# An antibody Fv against a clostridial DUF2508 protein

The target, a DUF2508 family protein from Clostridia: MDWDKEIRFLKKLLKQYKSEFDRLVRNGKTYEYENINEYHRKVFERELIIQNIESRIELCKNRRLL

The starting Fv: VH: QVQLVQSGAEVKKPGSSVKVSCKASGGSISDYAISWVRQAPGQGLEWMGWIIAYNGNTNYAQKFQGRVIITADESSNTAYMELNSLKSEDTAVYYCAKLVPRIVKVGGRYHYYNDMIWGQGTMVTVSS VL: DIVLTQTPLSLPVSLGDQASISCRSSQSLLTDSGNNYLHWYLQKPGQSPKLLIYKVSNRASGVPDRFSGSGSGTDFTLKISRVEAEDLGVYFCSQSTYNFRYTFGAGTKLELK

The predicted pose of the binder on its target:
């Protein structure tokens, strides 16, 4: 496995999800959701995905050292 | 506003199991993570795991993997934590806690954080 | 799992004193997106814990400005500029860096001399 290539891919994915999360927080709160529970679920799910990608990056960095 | 009400105190023998309930009112458990955290007398906080009610996905702390089962029942709006093979060191107050996204406006910008809404706690005493 | 080490475990003060509590992480909490998922909670006697500071330095809603957090990576500090009676209790640092898998420090009891 080319760990540097995998890390670069994951960082691009992270940037995409972070940008989408920031827009969700900034733009989706006030007028786009009729169900506040659905909005809160989406916010939580996006942050969980971001933290998972960050975990995968950390795993790749550890494996690269081996 | 969401409130979490937990089942009453329990006294258990070593080797048995306990199942603590956590009923939400004023909101649904279906869209958020419900965490379980315990606190032994005079000790600190210890995260046990969480569940996402609508899909049943769980995540358990390494210490409790294999002994804890966290479940949710959407129809009753209730989450459950079952801890098996109880020992005296499992004596603690067990809390359920619901992660609540908060979005606040500071200096013209929106900021996001996760607050927690905690149940009142359930004392579980494990004694021979 | 990530271990958090708090110092001191007991902090006797007089009202009006400054207080400082340290939290050290077994590994860096600074993620590739630039987040530091280090939080501070206060548990007053007989109560559930409450969030005080999130992501190192941000006060939760309703938290007075005498509370401040700082640090990065592995070393974090909570400061109280002037301790009031309502600030007494046990302070916990906590981290939620990966997949919301929380760990907590052992706590620091802020108590009167």

Binder residues are marked HC (heavy chain) or LC (light chain), numbered sequentially along each chain; unmarked residues belong to the target. All structures and binding outcomes were computed, not measured.

The site was largely helical. HC loops covered F21, V25 and the stretch from N37 to L48, while LC loops reached Q51, E54 and their neighbours. Both chains met F44 and E47. Each design was compared with the best so far, called the parent sequence.

## CDR-H3 and the light-chain loops

With P to E at HC position 101, Y to S at HC 112 and F to S at LC 100, predicted association deteriorated sharply. No reliable complex emerged. The original residues had covered H40, V43, F21, F44 and L48, a surface that polar replacements probably suited poorly.

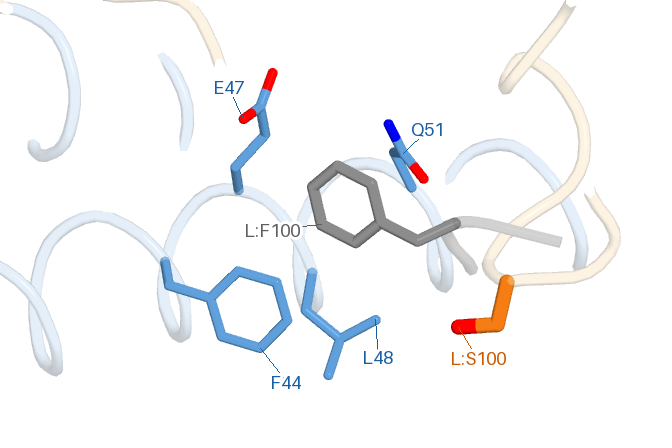
F to S at LC 100, overlaid on the parent pose near F44 and L48, with the old side chain gray, the new orange and target residues blue. Each close-up shows one of several predicted models, with close polar atoms joined by dashes; the description keeps to bonds found in a majority of the models.

The variant combining S to T at LC 33, S to Q at LC 96 and Y to R at LC 98 was predicted to reduce affinity greatly. The original residues had hydrogen-bonded to E54 and Q51 and lain against S55 and E58. Without a dependable pose, no single cause could be identified.

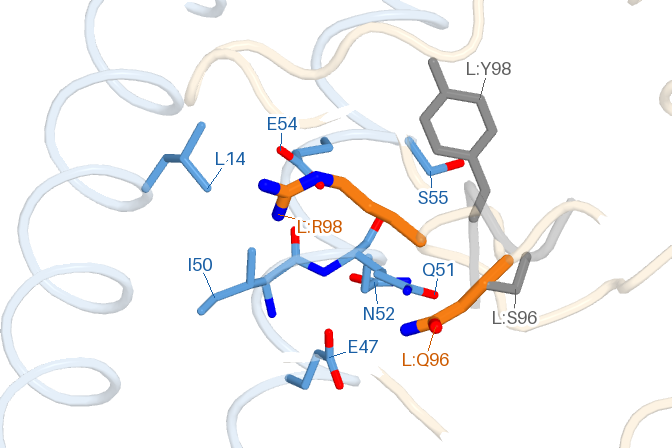
Y to R at LC 98 and S to Q at LC 96, overlaid on the parent pose near Q51, E54 and S55.

For Y to H at HC 112, predicted binding moved upward. Histidine kept tyrosine's contacts with F21, V25 and V43 and its hydrogen bond to E47. The smaller ring may have fitted more easily, though the contacts did not explain the gain. This design became the parent sequence.

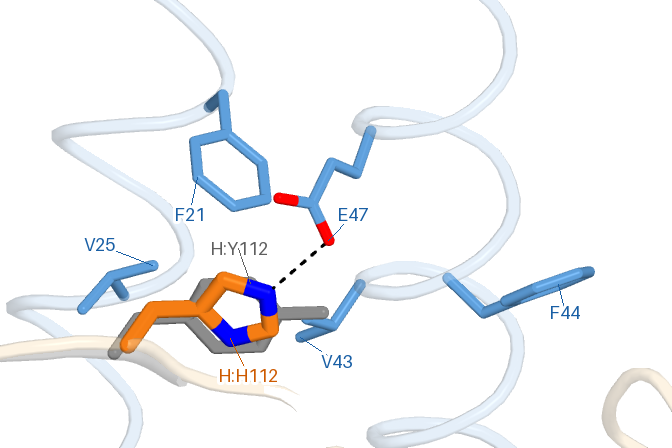
Y to H at HC 112, beside F21, V25, V43 and E47.

With D to M at LC 32, predicted association held. Methionine gave up a salt bridge to K61 but lay against K11 as well as I57, and hydrogen bonds to E47 and Q51 appeared elsewhere. These effects may have cancelled, and the change was not kept.

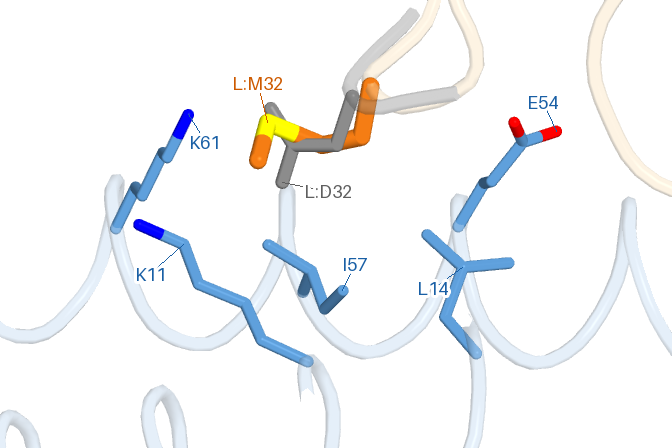
D to M at LC 32, near K11, I57 and K61.

Y to R at LC 37 was predicted to enhance affinity. Tyrosine had simply rested against Q51; arginine did so too while forming salt bridges to E47 and E54. Its long, positive side chain apparently suited this acidic patch, outweighing a lost backbone hydrogen bond from LC S96 to Q51. It joined HC H112 in the parent sequence.

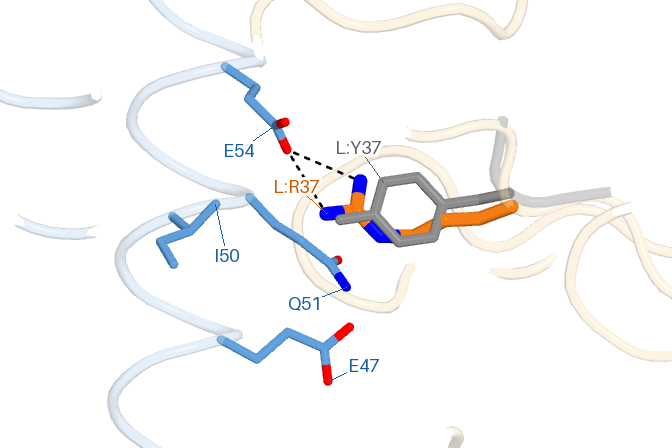
Y to R at LC 37, with E47, Q51 and E54.

## Around F44 and the edges of the site

For L to I at HC 99, predicted binding moved neither way. Leucine had pressed against F44, whereas isoleucine only grazed it, suggesting that this contact mattered little. Leucine stayed.

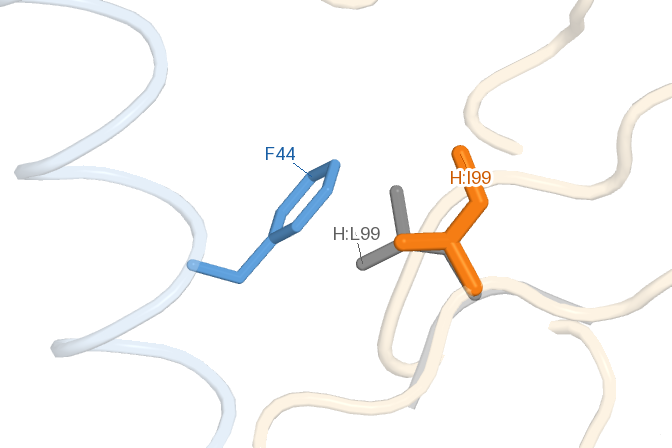
L to I at HC 99, beside F44.

With I to V at HC 103, modelled association was essentially unchanged. The shorter side chain lost V25 but retained Y39, so the extra reach seemed dispensable. The parent sequence stood.

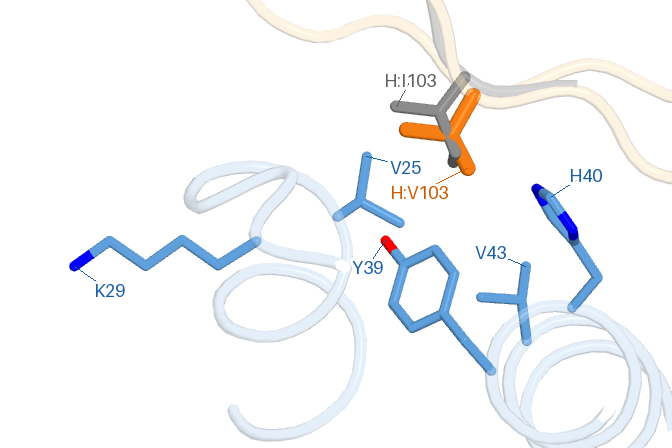
I to V at HC 103, near V25 and Y39.

Together, A to R at HC 33, H to Y at HC 112 and R to K at LC 37 were predicted to reduce affinity greatly. HC R33 still touched F44, and HC Y112 matched histidine's contacts, but LC K37 scarcely reached E47 and E54. Contacts with H40 and L14 also disappeared. The lost salt bridges were a plausible cause, as was arginine's bulk beside F44.

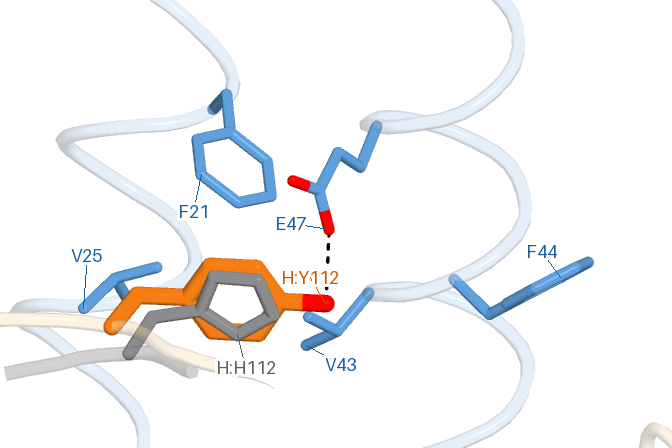
H to Y at HC 112, beside F21, V25, V43 and E47.

For Y to F at LC 98, predicted binding stayed level. Both rings lay along E54, S55 and E58, implying that the hydroxyl contributed little. Tyrosine was retained.

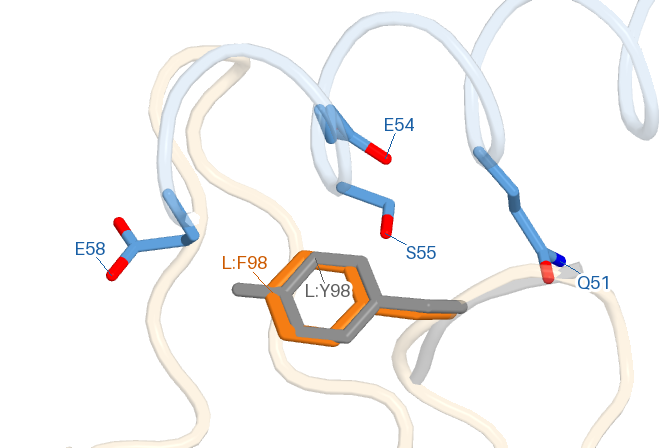
Y to F at LC 98, along E54, S55 and E58.

With F to M at LC 100, predicted association held. Methionine covered F44, E47 and L48, losing the packing against Q51 but keeping the backbone hydrogen bond to it; LC N99 gained a hydrogen bond to S55. A flexible hydrophobic side chain seemed sufficient, but was not adopted.

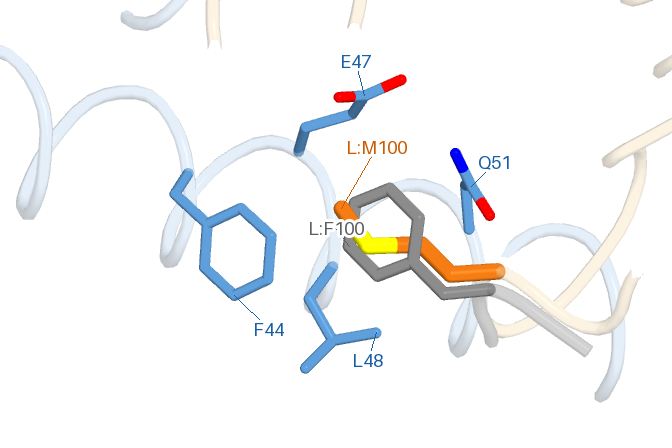
F to M at LC 100, among F44, E47, L48 and Q51.

Y to W at HC 110 was affinity-neutral in the prediction. The larger ring kept R26 and added G28, but extra coverage at this edge apparently brought little. The parent sequence stayed as it was.

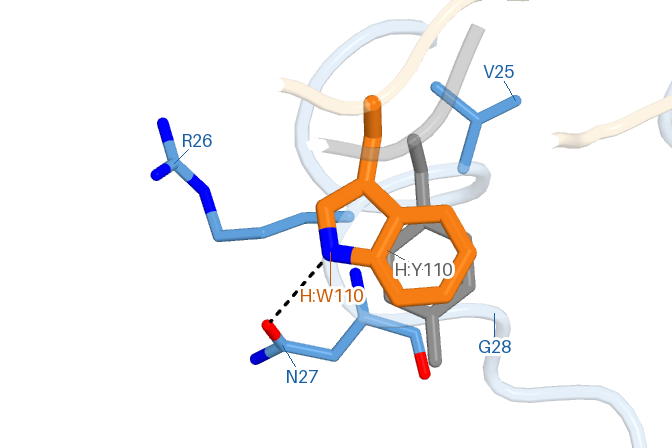
Y to W at HC 110, near R26 and G28.

## E47 and the heavy-chain loops

For N to K at HC 114, predicted binding moved downward. A salt bridge replaced the hydrogen bond to E47, but HC H112 lost its own bond to E47 and its contact with F21, and HC I103 left V25. Lysine probably disturbed its neighbours around a glutamate already paired with LC R37.

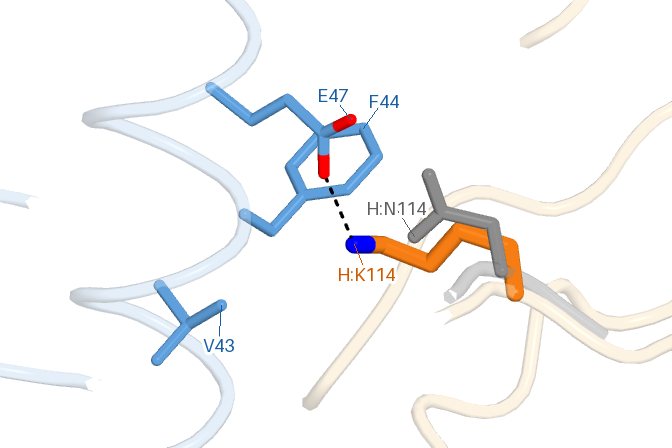
N to K at HC 114, near V43, F44 and E47.

With I to Y at HC 103, Y to P at HC 110 and R to W at LC 37, predicted association deteriorated. HC Y103 added G28 and H40, but proline left R26 and tryptophan could not form arginine's salt bridges. The HC D31 bridge to R41 and the HC H112 bond to E47 also vanished. The polar losses may have outweighed the added packing.

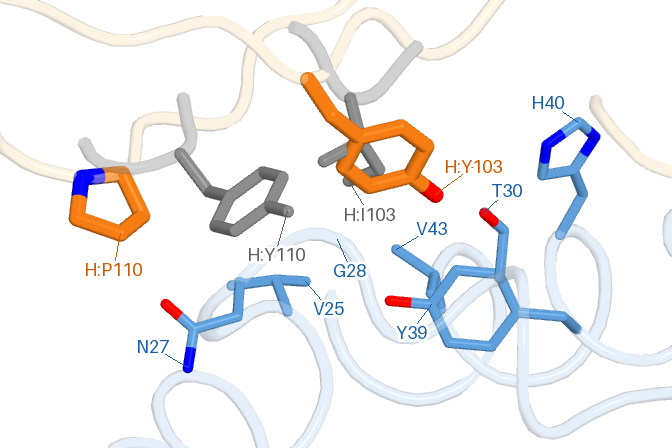
I to Y at HC 103 and Y to P at HC 110, near V25, N27, G28 and Y39.

Combining I to A at HC 52, Y to D at HC 54 and I to M at HC 103 was predicted to weaken binding severely, and the complex could not be placed reliably. Alanine offered less surface for F44, and aspartate put negative charge where tyrosine had hydrogen-bonded to E45. Either might have contributed, as might losing isoleucine's fit against V25 and Y39.

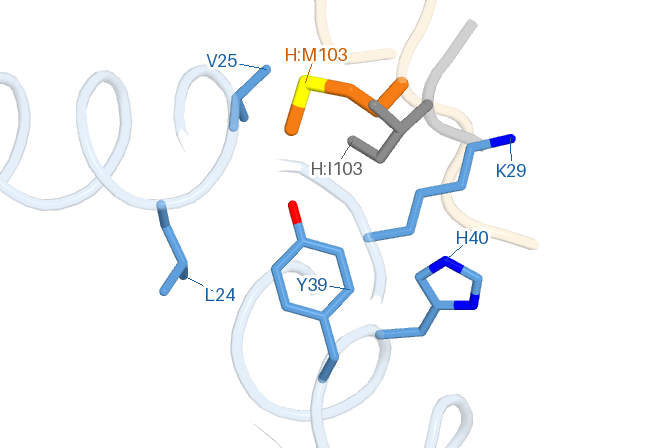
I to M at HC 103, overlaid on the parent pose near V25 and Y39.

For H to Y at HC 112, D to S at LC 32 and S to N at LC 96, predicted binding showed no clear shift. Tyrosine packed like histidine, but neither it nor HC N114 hydrogen-bonded to E47. Serine gave up salt bridges to K11 and K61 while removing a possible repulsion from E58, and LC 96 still only brushed Q51. The contacts did not fully explain this tolerance, and nothing was kept.

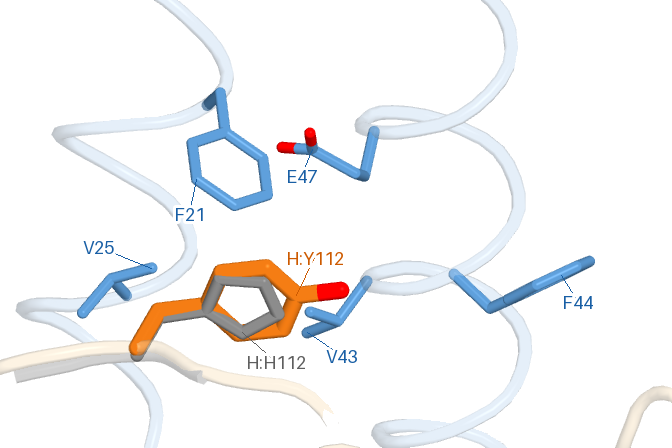
H to Y at HC 112, with F21, V25, V43 and E47.

With D to Y at HC 31, Y to Q at HC 32 and Y to W at HC 54, predicted association improved. HC Y31 traded the R41 salt bridge for packing on N37 and E38, and HC Q32 gave up H40 and R41. HC W54 kept R41 and the E45 hydrogen bond while extending onto F44 and E45. Broader aromatic coverage may have helped, though no change was tested alone. All three entered the parent sequence.

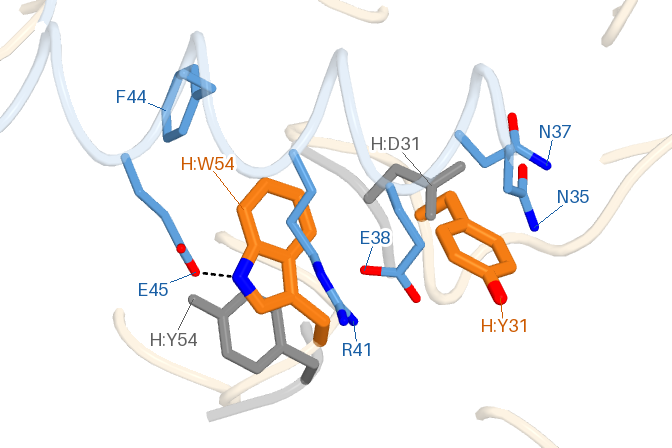
Y to W at HC 54 and D to Y at HC 31, near N37, E38, R41, F44 and E45.

The variant with Y to F at HC 31, I to V at HC 52 and S to D at LC 96 was predicted to reduce affinity. Phenylalanine exchanged E38 for R41, valine still met F44, and aspartate remained marginal at Q51. Although HC Q32 gained contacts, HC W54 left F44 and HC H112 lost its E47 bond. These indirect losses may have mattered, and the design was dropped.

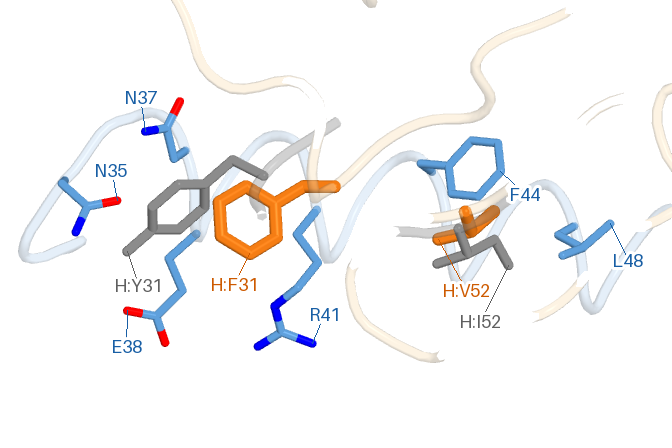
Y to F at HC 31 and I to V at HC 52, near N37, R41 and F44.

For W to F at HC 50, Y to D at HC 110 and F to D at LC 100, predicted binding fell steeply, with no trustworthy pose. The original rings had covered L48, R26 and F44. Aspartate at LC 100 would have put negative charge beside E47 and a hydrophobic patch, a plausible but unisolated cause.

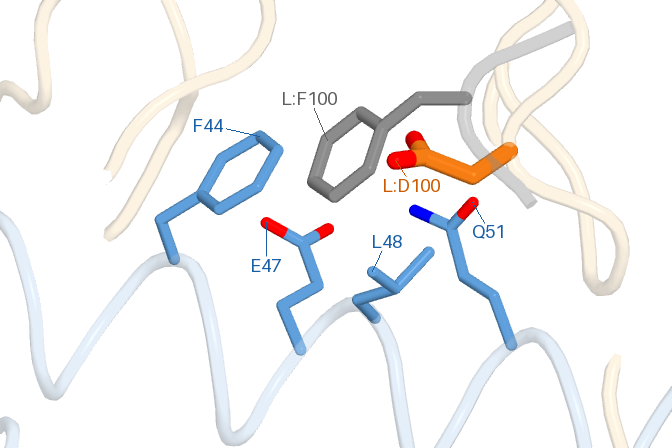
F to D at LC 100, overlaid on the parent pose near F44, E47 and L48.

## The interface as a whole

The best design carried HC Y31, Q32, W54 and H112 with LC R37. Its interface was confidently modelled, and it was predicted to bind far better than the start.

Its sequence: VH: QVQLVQSGAEVKKPGSSVKVSCKASGGSISYQAISWVRQAPGQGLEWMGWIIAWNGNTNYAQKFQGRVIITADESSNTAYMELNSLKSEDTAVYYCAKLVPRIVKVGGRYHHYNDMIWGQGTMVTVSS VL: DIVLTQTPLSLPVSLGDQASISCRSSQSLLTDSGNNRLHWYLQKPGQSPKLLIYKVSNRASGVPDRFSGSGSGTDFTLKISRVEAEDLGVYFCSQSTYNFRYTFGAGTKLELK

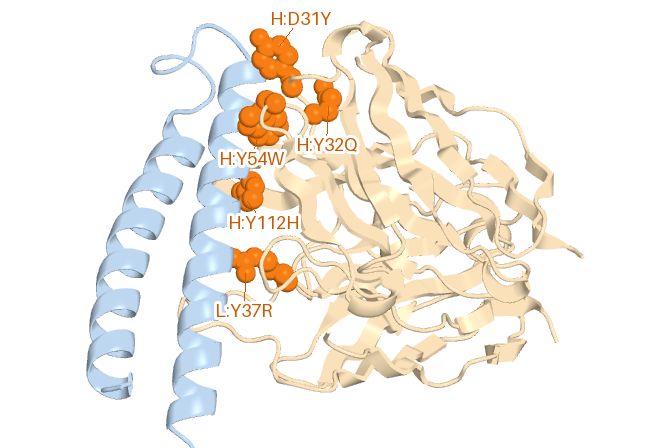
The final complex, with the target pale blue, the binder pale orange and changed side chains as orange spheres.

The predictions favored hydrophobic coverage of F44 and L48, supplied by HC W50, I52 and W54 and by phenylalanine or methionine at LC 100. At the acidic patch they favored arginine at LC 37, spanning E47 and E54, with histidine at HC 112 covering F21 and V25 and sharing E47 with a neutral HC N114. Aromatic residues at HC 31, 54 and 110 and LC 98 suited the flanks, while LC 32 and HC 99 and 103 allowed some variation.

The predictions disfavored lysine at HC 114. They also disfavored combinations that replaced LC R37 or put small polar or acidic residues at LC 100 or HC 54, although those changes were never tested alone.